Engineer: The target is the ascorbate-specific PTS system EIIA component from Mycoplasma pneumoniae.

Target sequence: MTKLDFKAVLKQHHTVRLHQTAQDWKQAIQLCIHPLIAAKLVQPAYFDDILKSVAQYGPYFIIAENVAMPHAQNNGTVQQNCFSLVTLKEPVYFDNDPRPVRLLIGLAATSAAIHTTEALPQIAALVEDTQVVKDLLDCCDETSLFAVIDRVNLHKYLT

Starting minibinder: MLEYQKILKKTFPKKFDETVELRKKSDAEKLLELFKSSPDEHPHIIAFILFELLEVLKEKRAQ

This is the structural model for those sequences.
């Protein structure tokens, strides 16, 4: 399609999961990547690539208070640029890292350029305001979730 | 320094040090420029630039 749009992808592919329970960080990542696999946006190996990346680099994708964006380099496993959004009832923690995570934005991009110039700028605009993150975490249904997203200029950092 | 940051410093020393220096100066404009000018870098170091940018933006919002 023409332009990667955070809200449109979440709606089109039904990749939002609210107030989920995860036993650990692996299950939390699975919650946000499995909807992408089920929609055939990424291959199952993409999940394994994320786990390998965490094993090698640690939780590099914890980018703000309570916020992680699980992703890996595309090794041929990403079929379409996509996002998921998962909120957790209780935080998860990564090994040897004290930062809690309750909001997970799953992310897959077909190229490094799209990742950096289209995907990440929208995520940055969404989560830079901690009140927006708090409001996202409180949402019990998709109607309220998308109302919160609509308050944000997701194009703020796009060029 | 968090454990993942030690790995990033060892793997991407130049970009890591540049990011840390801009963070110390609270230079959101230059952090944003660094983020935008790195479209082909590895996602690991780009995520770190983003983390530091978001931390500076949070600090400025609190002032």
């Amino acid at each position: 399609m023409t332009k990667l749009d955070f809200k449109a992808v979440l709606k089109q592919h039904h990749t939002v999961r609210l107030h989920q329970t995860a036993q650990d960080w692996k299950q939390a990542i699975q919650l946000c990547i499995h909807p992408l696999i089920a929609a055939k946006l990424v291959q199952p190996a993409y999940f394994d690539d994320i786990l390998k990346s965490v094993a090698q680099y640690g939780p590099y994708f914890i980018i703000a208070e309570n916020v992680a964006m699980p992703h890996a380099q595309n090794n041929g496993t990403v079929q379409q640029n996509c996002f998921s959004l998962v909120t957790l009832k209780e935080p998860v923690y990564f090994d040897n890292d004290p930062r809690p995570v309750r909001l997970l934005i799953g992310l897959a991009a077909t190229s490094a350029a799209i990742h950096t110039t289209e995907a990440l700028p929208q995520i940055a605009a969404l989560v830079e305001d901690t009140q927006v993150v708090k409001d996202l975490l409180d949402c019990c249904d998709e109607t309220s979730l998308f109302a919160v997203i609509d308050r944000v200029n997701l194009h703020k950092y796009l060029t | 320094m968090l454990e993942y940051q030690k790995i990033l410093k060892k793997t991407f020393p130049k970009k890591f040090d540049e990011t840390v220096e801009l963070r110390k100066k609270s230079d959101a404009e230059k952090l944003l420029e660094l983020f935008k000018s790195s479209p082909d870098e590895h996602p690991h170091i780009i995520a770190f630039i983003l983390f530091e940018l978001l931390e500076v933006l949070k600090e400025k919002r609190a002032q």

Analyst: All structures and effects here come from comparing computed models, not from measurements.

Engineer: The first trial makes Y4I, P43Q and L54V in the binder. Y4, in helix 1, touches target G58, P59, Y60 and R99. In helix 4, P43 meets target Q73, and L54 meets target I63, A124 and E128. What happens?

Analyst: The set is predicted to be very damaging. No reliable bound arrangement emerges, so contacts cannot show which mutation is responsible.

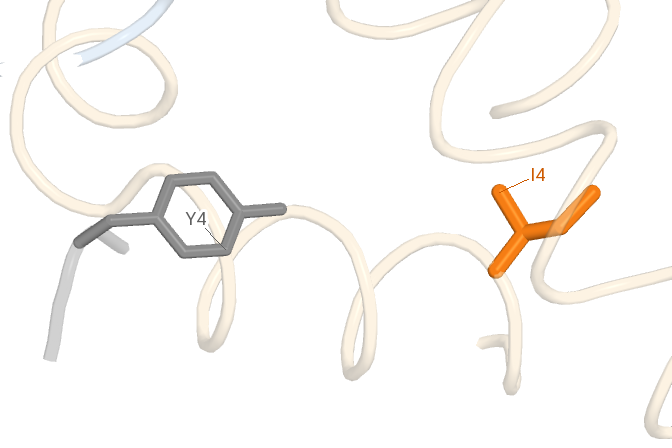
Y4I, with the old binder overlaid on the new pose: the old side chain is gray, the new one orange, and target residues, blue elsewhere, are too distant to draw. Here and below, any dashes link polar atoms that lie close in one sampled model; the discussion ignores those that don't recur across predictions.

Engineer: What about H44V, I46N and L54W, all in helix 4? H44 hydrogen-bonds to target S53 and rests against Y57 and Y60, I46 touches target T116, and L54 sits by target I63.

Analyst: These are predicted to be severely harmful, and again the binder cannot be placed with confidence. Tryptophan may be too bulky at 54, though its effect is not isolated.

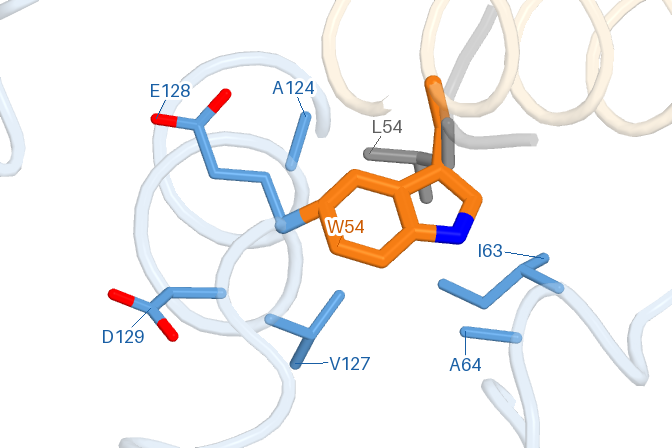
L54W near target I63, A124, V127 and E128.

Engineer: Next come P39F, H44M and R61Y. Loop residue P39 grazes target A112, A113, T116 and T117, and H44 bonds to target S53. R61, in helix 4, hydrogen-bonds to the target's E128 backbone and touches D129.

Analyst: They are predicted to be harmless, with no gain, so the parent stays. F39 meets target T116, M44 keeps target Y57 and Y60, and Y61 hydrogen-bonds to target E128 and K156. The S53 bond appears dispensable.

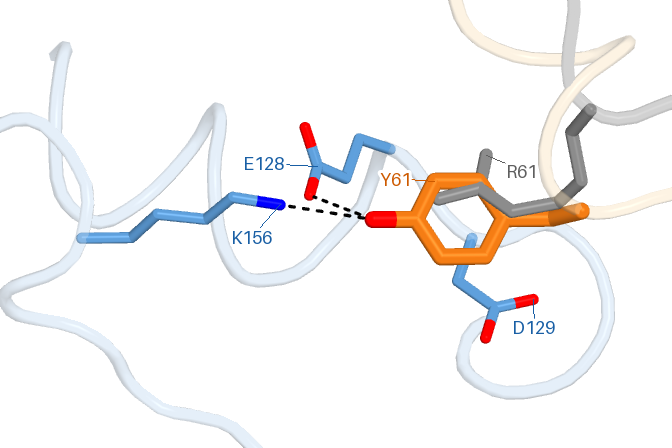
R61Y beside target E128, D129 and K156.

Engineer: And Y4L alone, replacing the tyrosine that lies against target G58, P59, Y60 and R99?

Analyst: That single mutation is predicted to be highly damaging. Leucine touches target Y57 and Y60 but misses R99, and binder L2 loses target P98 and R99. Position 4 probably needs enough length to reach that target loop.

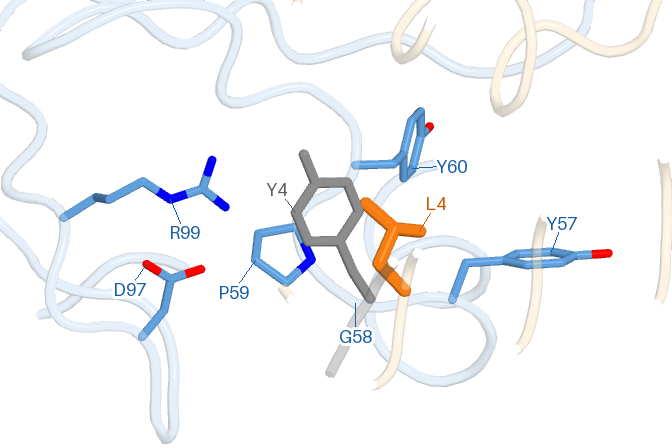
Y4L among target Y57, G58, P59, Y60 and R99.

Engineer: How do D40F, F51Y and L54R fare? Loop residue D40 skims target A112, while F51 and L54 both cover target I63.

Analyst: Together they are predicted to be very harmful, leaving no trustworthy pose. Burying arginine's charge against a hydrophobic patch is a plausible cause, but either new aromatic could contribute.

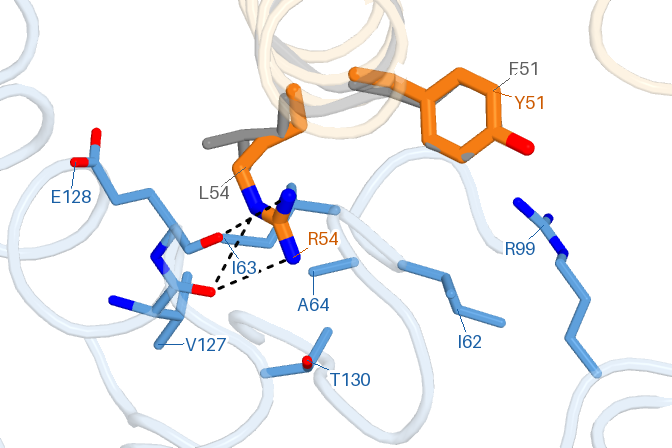
L54R and F51Y near target I62, I63, V127 and E128.

Engineer: Now take H44V, I46Q and F51T. H44 contacts target S53, Y57 and Y60, I46 touches target T116, and F51 touches target I63.

Analyst: This combination is predicted to be helpful and becomes the parent. V44 keeps both target tyrosines, Q46 hydrogen-bonds to target T116, T51 still meets target I63, and binder H42 settles against target Y57. An amide may suit the threonine's hydroxyl, although the credit is shared. H44V also appeared in the second trial, which suggests its companions caused that loss.

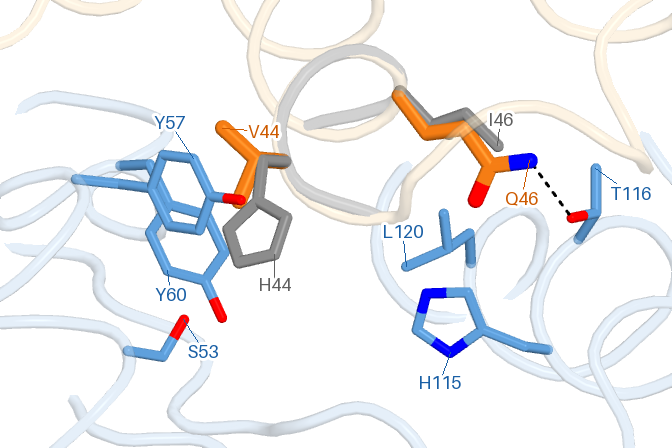
H44V and I46Q with target S53, Y57, Y60 and T116.

Engineer: On that parent, what of F12I, Q46N and A47V? Loop residue F12 touches target Y57, Q46 bonds to target T116, and A47 faces target Y60.

Analyst: The trial is predicted to be harmful. N46 and V47 keep those partners, but I12 has no stable contact, and binder L2 leaves target P98 and R99. Losing the ring at 12 or crowding at 47 might explain it.

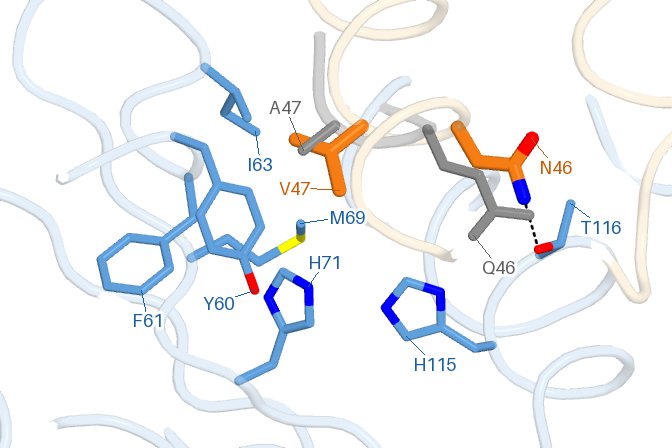
A47V and Q46N near target Y60, M69, H115 and T116.

Engineer: Consider V44A, L50F and K58I in helix 4. V44 touches target Y57 and Y60, and L50 touches target I63, M69 and A124. K58 forms a salt bridge with target E65 and meets T130.

Analyst: They are predicted to be advantageous, and all three are carried forward. A44 retains both tyrosines, F50 adds target L120, and I58 lies against target E128. Fuller hydrophobic packing may outweigh the lost salt bridge, but no one mutation can claim the gain.

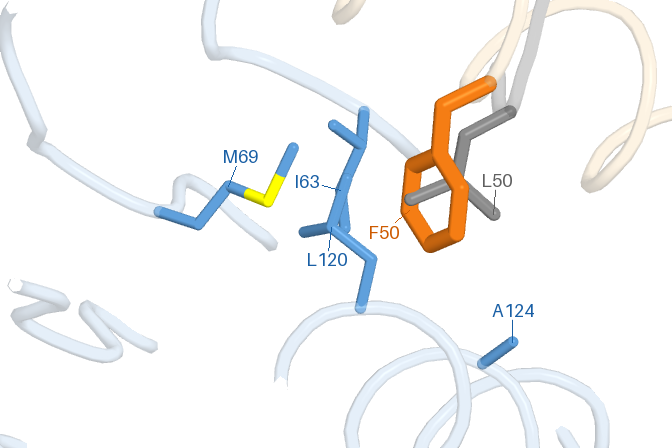
L50F among target I63, M69, L120 and A124.

Engineer: What does F35V do by itself? In this parent, F35 reaches from helix 3 to target T116 and L120.

Analyst: It is predicted to be slightly helpful and joins the parent. V35 keeps only L120, but binder L32 now touches target Y157, and binder K36 meets target T117 and hydrogen-bonds to the Y157 backbone. A smaller side chain may let helix 3 sit closer.

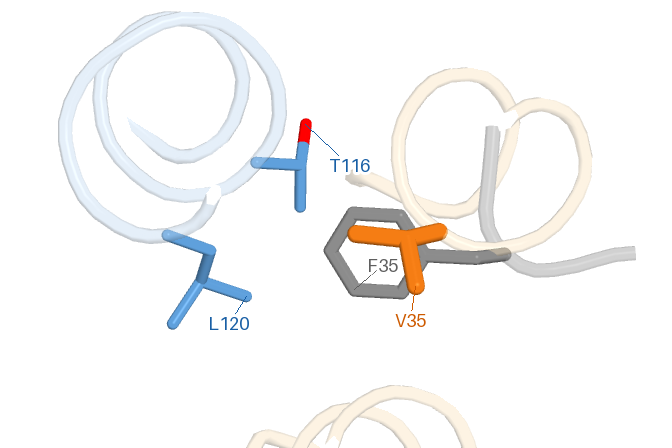
F35V beside target T116 and L120.

Engineer: Then P39S, H42D and T51E? The binder's loop residues P39 and H42 touch target A112 and Y57 respectively, and T51 touches target I63.

Analyst: These are predicted to be tolerated, and the parent is unchanged. Each position keeps its partner, and D42 adds a hydrogen bond to target Y57. Such a bond may merely replace one with water, giving little net benefit.

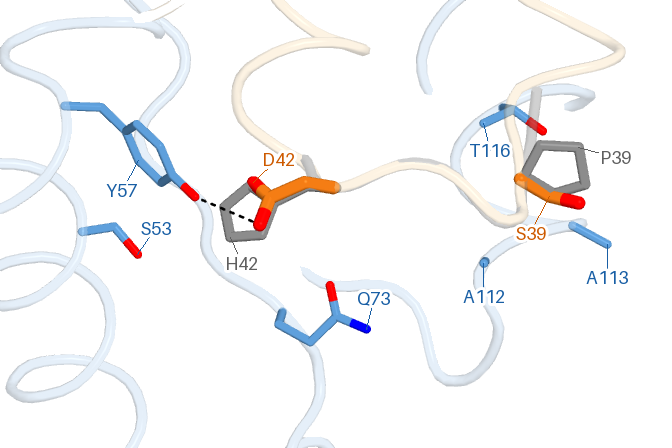
P39S and H42D near target Y57, Q73 and A112.

Engineer: Suppose P39S and H42D come with P43K instead, replacing the proline against target Q73.

Analyst: That version is predicted to be harmless too, and is not kept. K43 touches target H71, Q73 and H115 and hydrogen-bonds to Q73, while binder Q46 bonds to target H115. The cost of ordering a flexible lysine could cancel the added contacts.

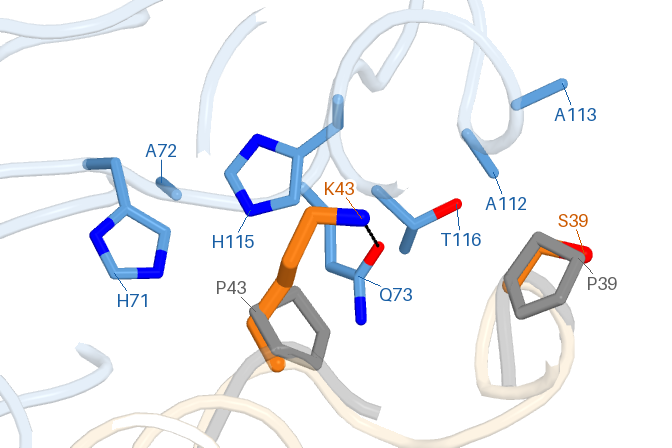
P43K and P39S with target H71, Q73, A112 and H115.

Engineer: How about P39A, H42N and L54I? P39 and H42 still meet target A112 and Y57, and L54 covers target I63, V127 and E128.

Analyst: The effect is predicted to be neutral, so the parent stands. A39 keeps target A112, N42 hydrogen-bonds to target Y57, and I54 touches target A124 and V127. Valine, tryptophan and arginine at 54 all appeared in very damaging sets, so this site may prefer a hydrophobic residue of leucine's size.

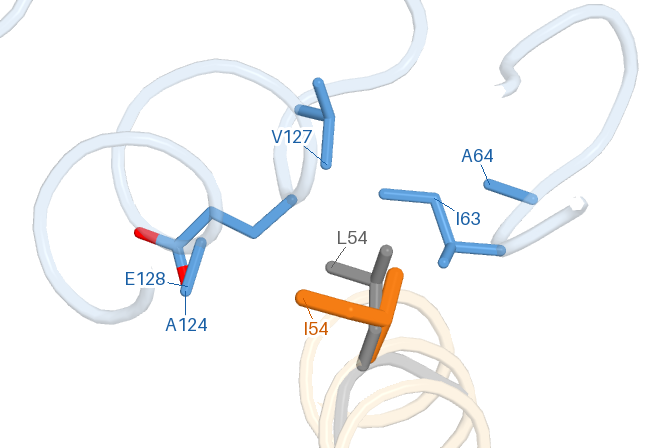
L54I near target I63, A124, V127 and E128.

Engineer: Another trial combines F12M, L32V and V35A. The old residues touch target Y57, Y157 and L120 respectively.

Analyst: It is predicted to be damaging. M12 still reaches target Y57, but V32 has no lasting contact and A35 only brushes target T116. Binder K36 also loses target T117, Y157 and T159. Trimming both helix 3 residues probably loosens that side of the interface.

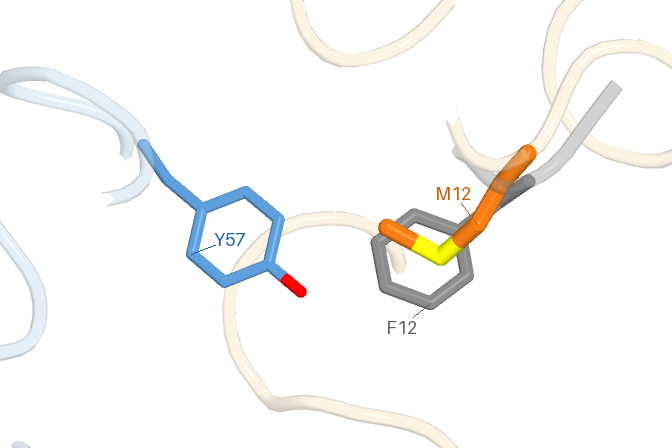
F12M beside target Y57.

Engineer: What follows from P43F, F50L and T51E? P43 meets target Q73, F50 spans target I63, M69, L120, I123 and A124, and T51 touches target I63.

Analyst: The group is predicted to be tolerated, without displacing the parent. F43 spreads over target S53, Y60, H71, A72 and Q73, L50 gives up target I123 and A124, and E51 keeps target I63. Gains and losses may balance, or each may matter little.

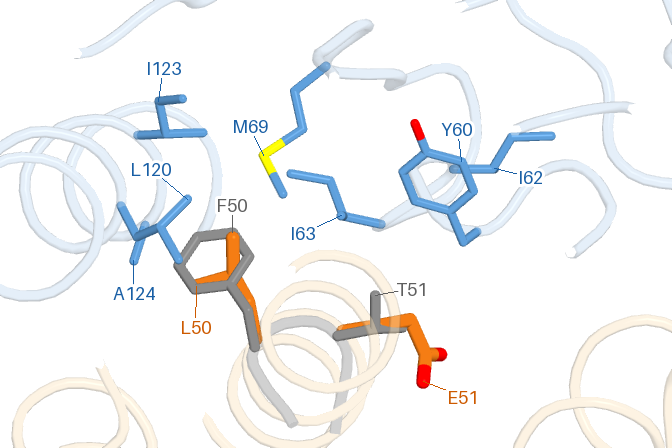
F50L and T51E among target I63, M69, L120, I123 and A124.

Engineer: And if F50L and T51E are paired with V35I, changing the valine against target L120?

Analyst: This is also predicted to be harmless, and the parent remains. I35 touches target T116 and L120, while L50 covers target I63, M69, L120 and A124. Leucine seems adequate here, which cautions against crediting the earlier gain to L50F alone.

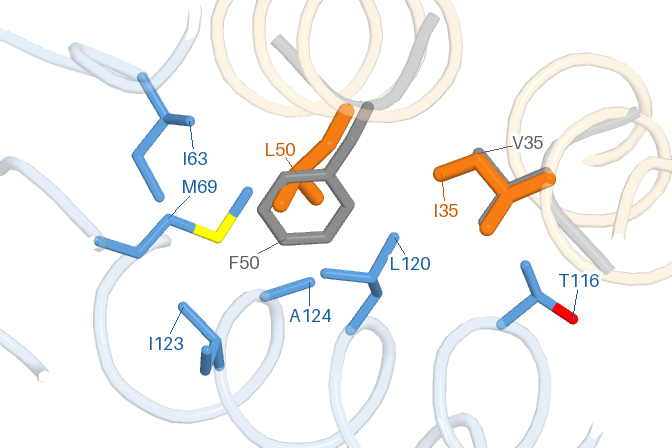
F50L and V35I near target I63, M69, T116 and L120.

Engineer: Next are Y4R, I7T and I58R. Y4 touches target G58, Y60 and R99, its helix neighbor I7 touches target Y57, and I58 touches target E128.

Analyst: As a set, they are predicted to be tolerated, though not adopted. R4 forms a salt bridge with target D97 and lies along R99 despite the like charge. T7 scarcely reaches target Y57, and R58 hydrogen-bonds to the target's V127 backbone. Arginine may supply the reach that leucine lacks at position 4. Binder L2 loses its contacts here too, so that loss alone is unlikely to explain Y4L.

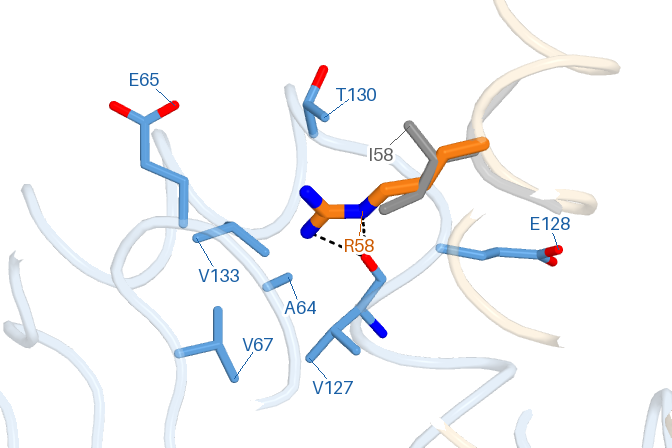
I58R with target E65, V127, E128 and T130.

Engineer: What about H42V alone, where the histidine rests against target Y57?

Analyst: It is predicted to be harmless and is not kept. V42 holds the same contact, suggesting that this loop position has no special need for histidine.

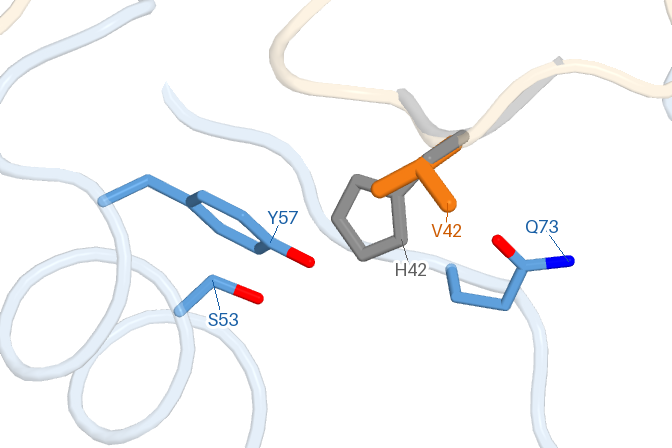
H42V near target S53, Y57 and Q73.

Engineer: Which design ranks best overall?

Analyst: The parent carrying F35V, H44A, I46Q, L50F, F51T and K58I. It is predicted to be far better than the start, with a confidently modelled interface.

Its sequence: MLEYQKILKKTFPKKFDETVELRKKSDAEKLLELVKSSPDEHPAIQAFIFTELLEVLIEKRAQ

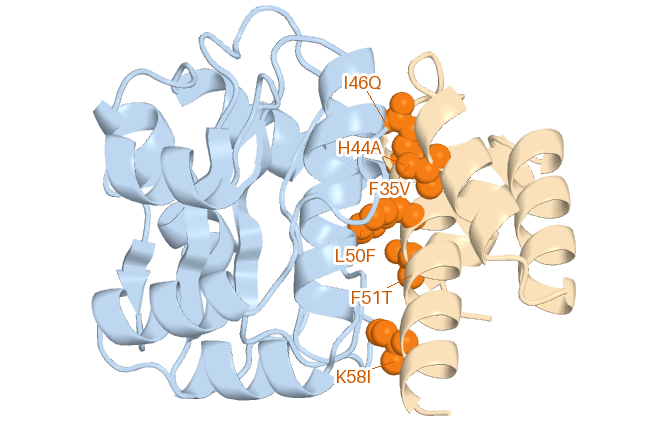
The final complex, with the target pale blue, the binder pale orange and side chains that differ from the start as orange spheres.

Engineer: So what does this target want from a binder?

Analyst: The predictions favor a hydrophobic face on helix 4. Phenylalanine or leucine at 50 covers target I63, M69 and L120, and leucine or isoleucine at 54 sits by target V127. Small residues at 44 and 47 fit against the target's Y57 and Y60. Glutamine at 46, threonine at 51 and isoleucine at 58 arrive in helpful sets, but their separate worth is unknown, and Q46 has no steady contact in the final model.

On the flanks, the models favor a long side chain at binder position 4, tyrosine or perhaps arginine, that reaches target R99. Helix 3 does best with valine or isoleucine at 35 against target L120, and with L32 and K36 engaging target Y157. Binder positions 39, 42 and 43 accept varied chemistry, and extra contacts there bring no clear predicted gain.

The clearest thing to avoid is leucine at 4. On the weaker evidence of combined mutations, the predictions also disfavor a smaller, bulky or charged residue at 54, shrinking 32 and 35 together, and combining F12I with Q46N and A47V.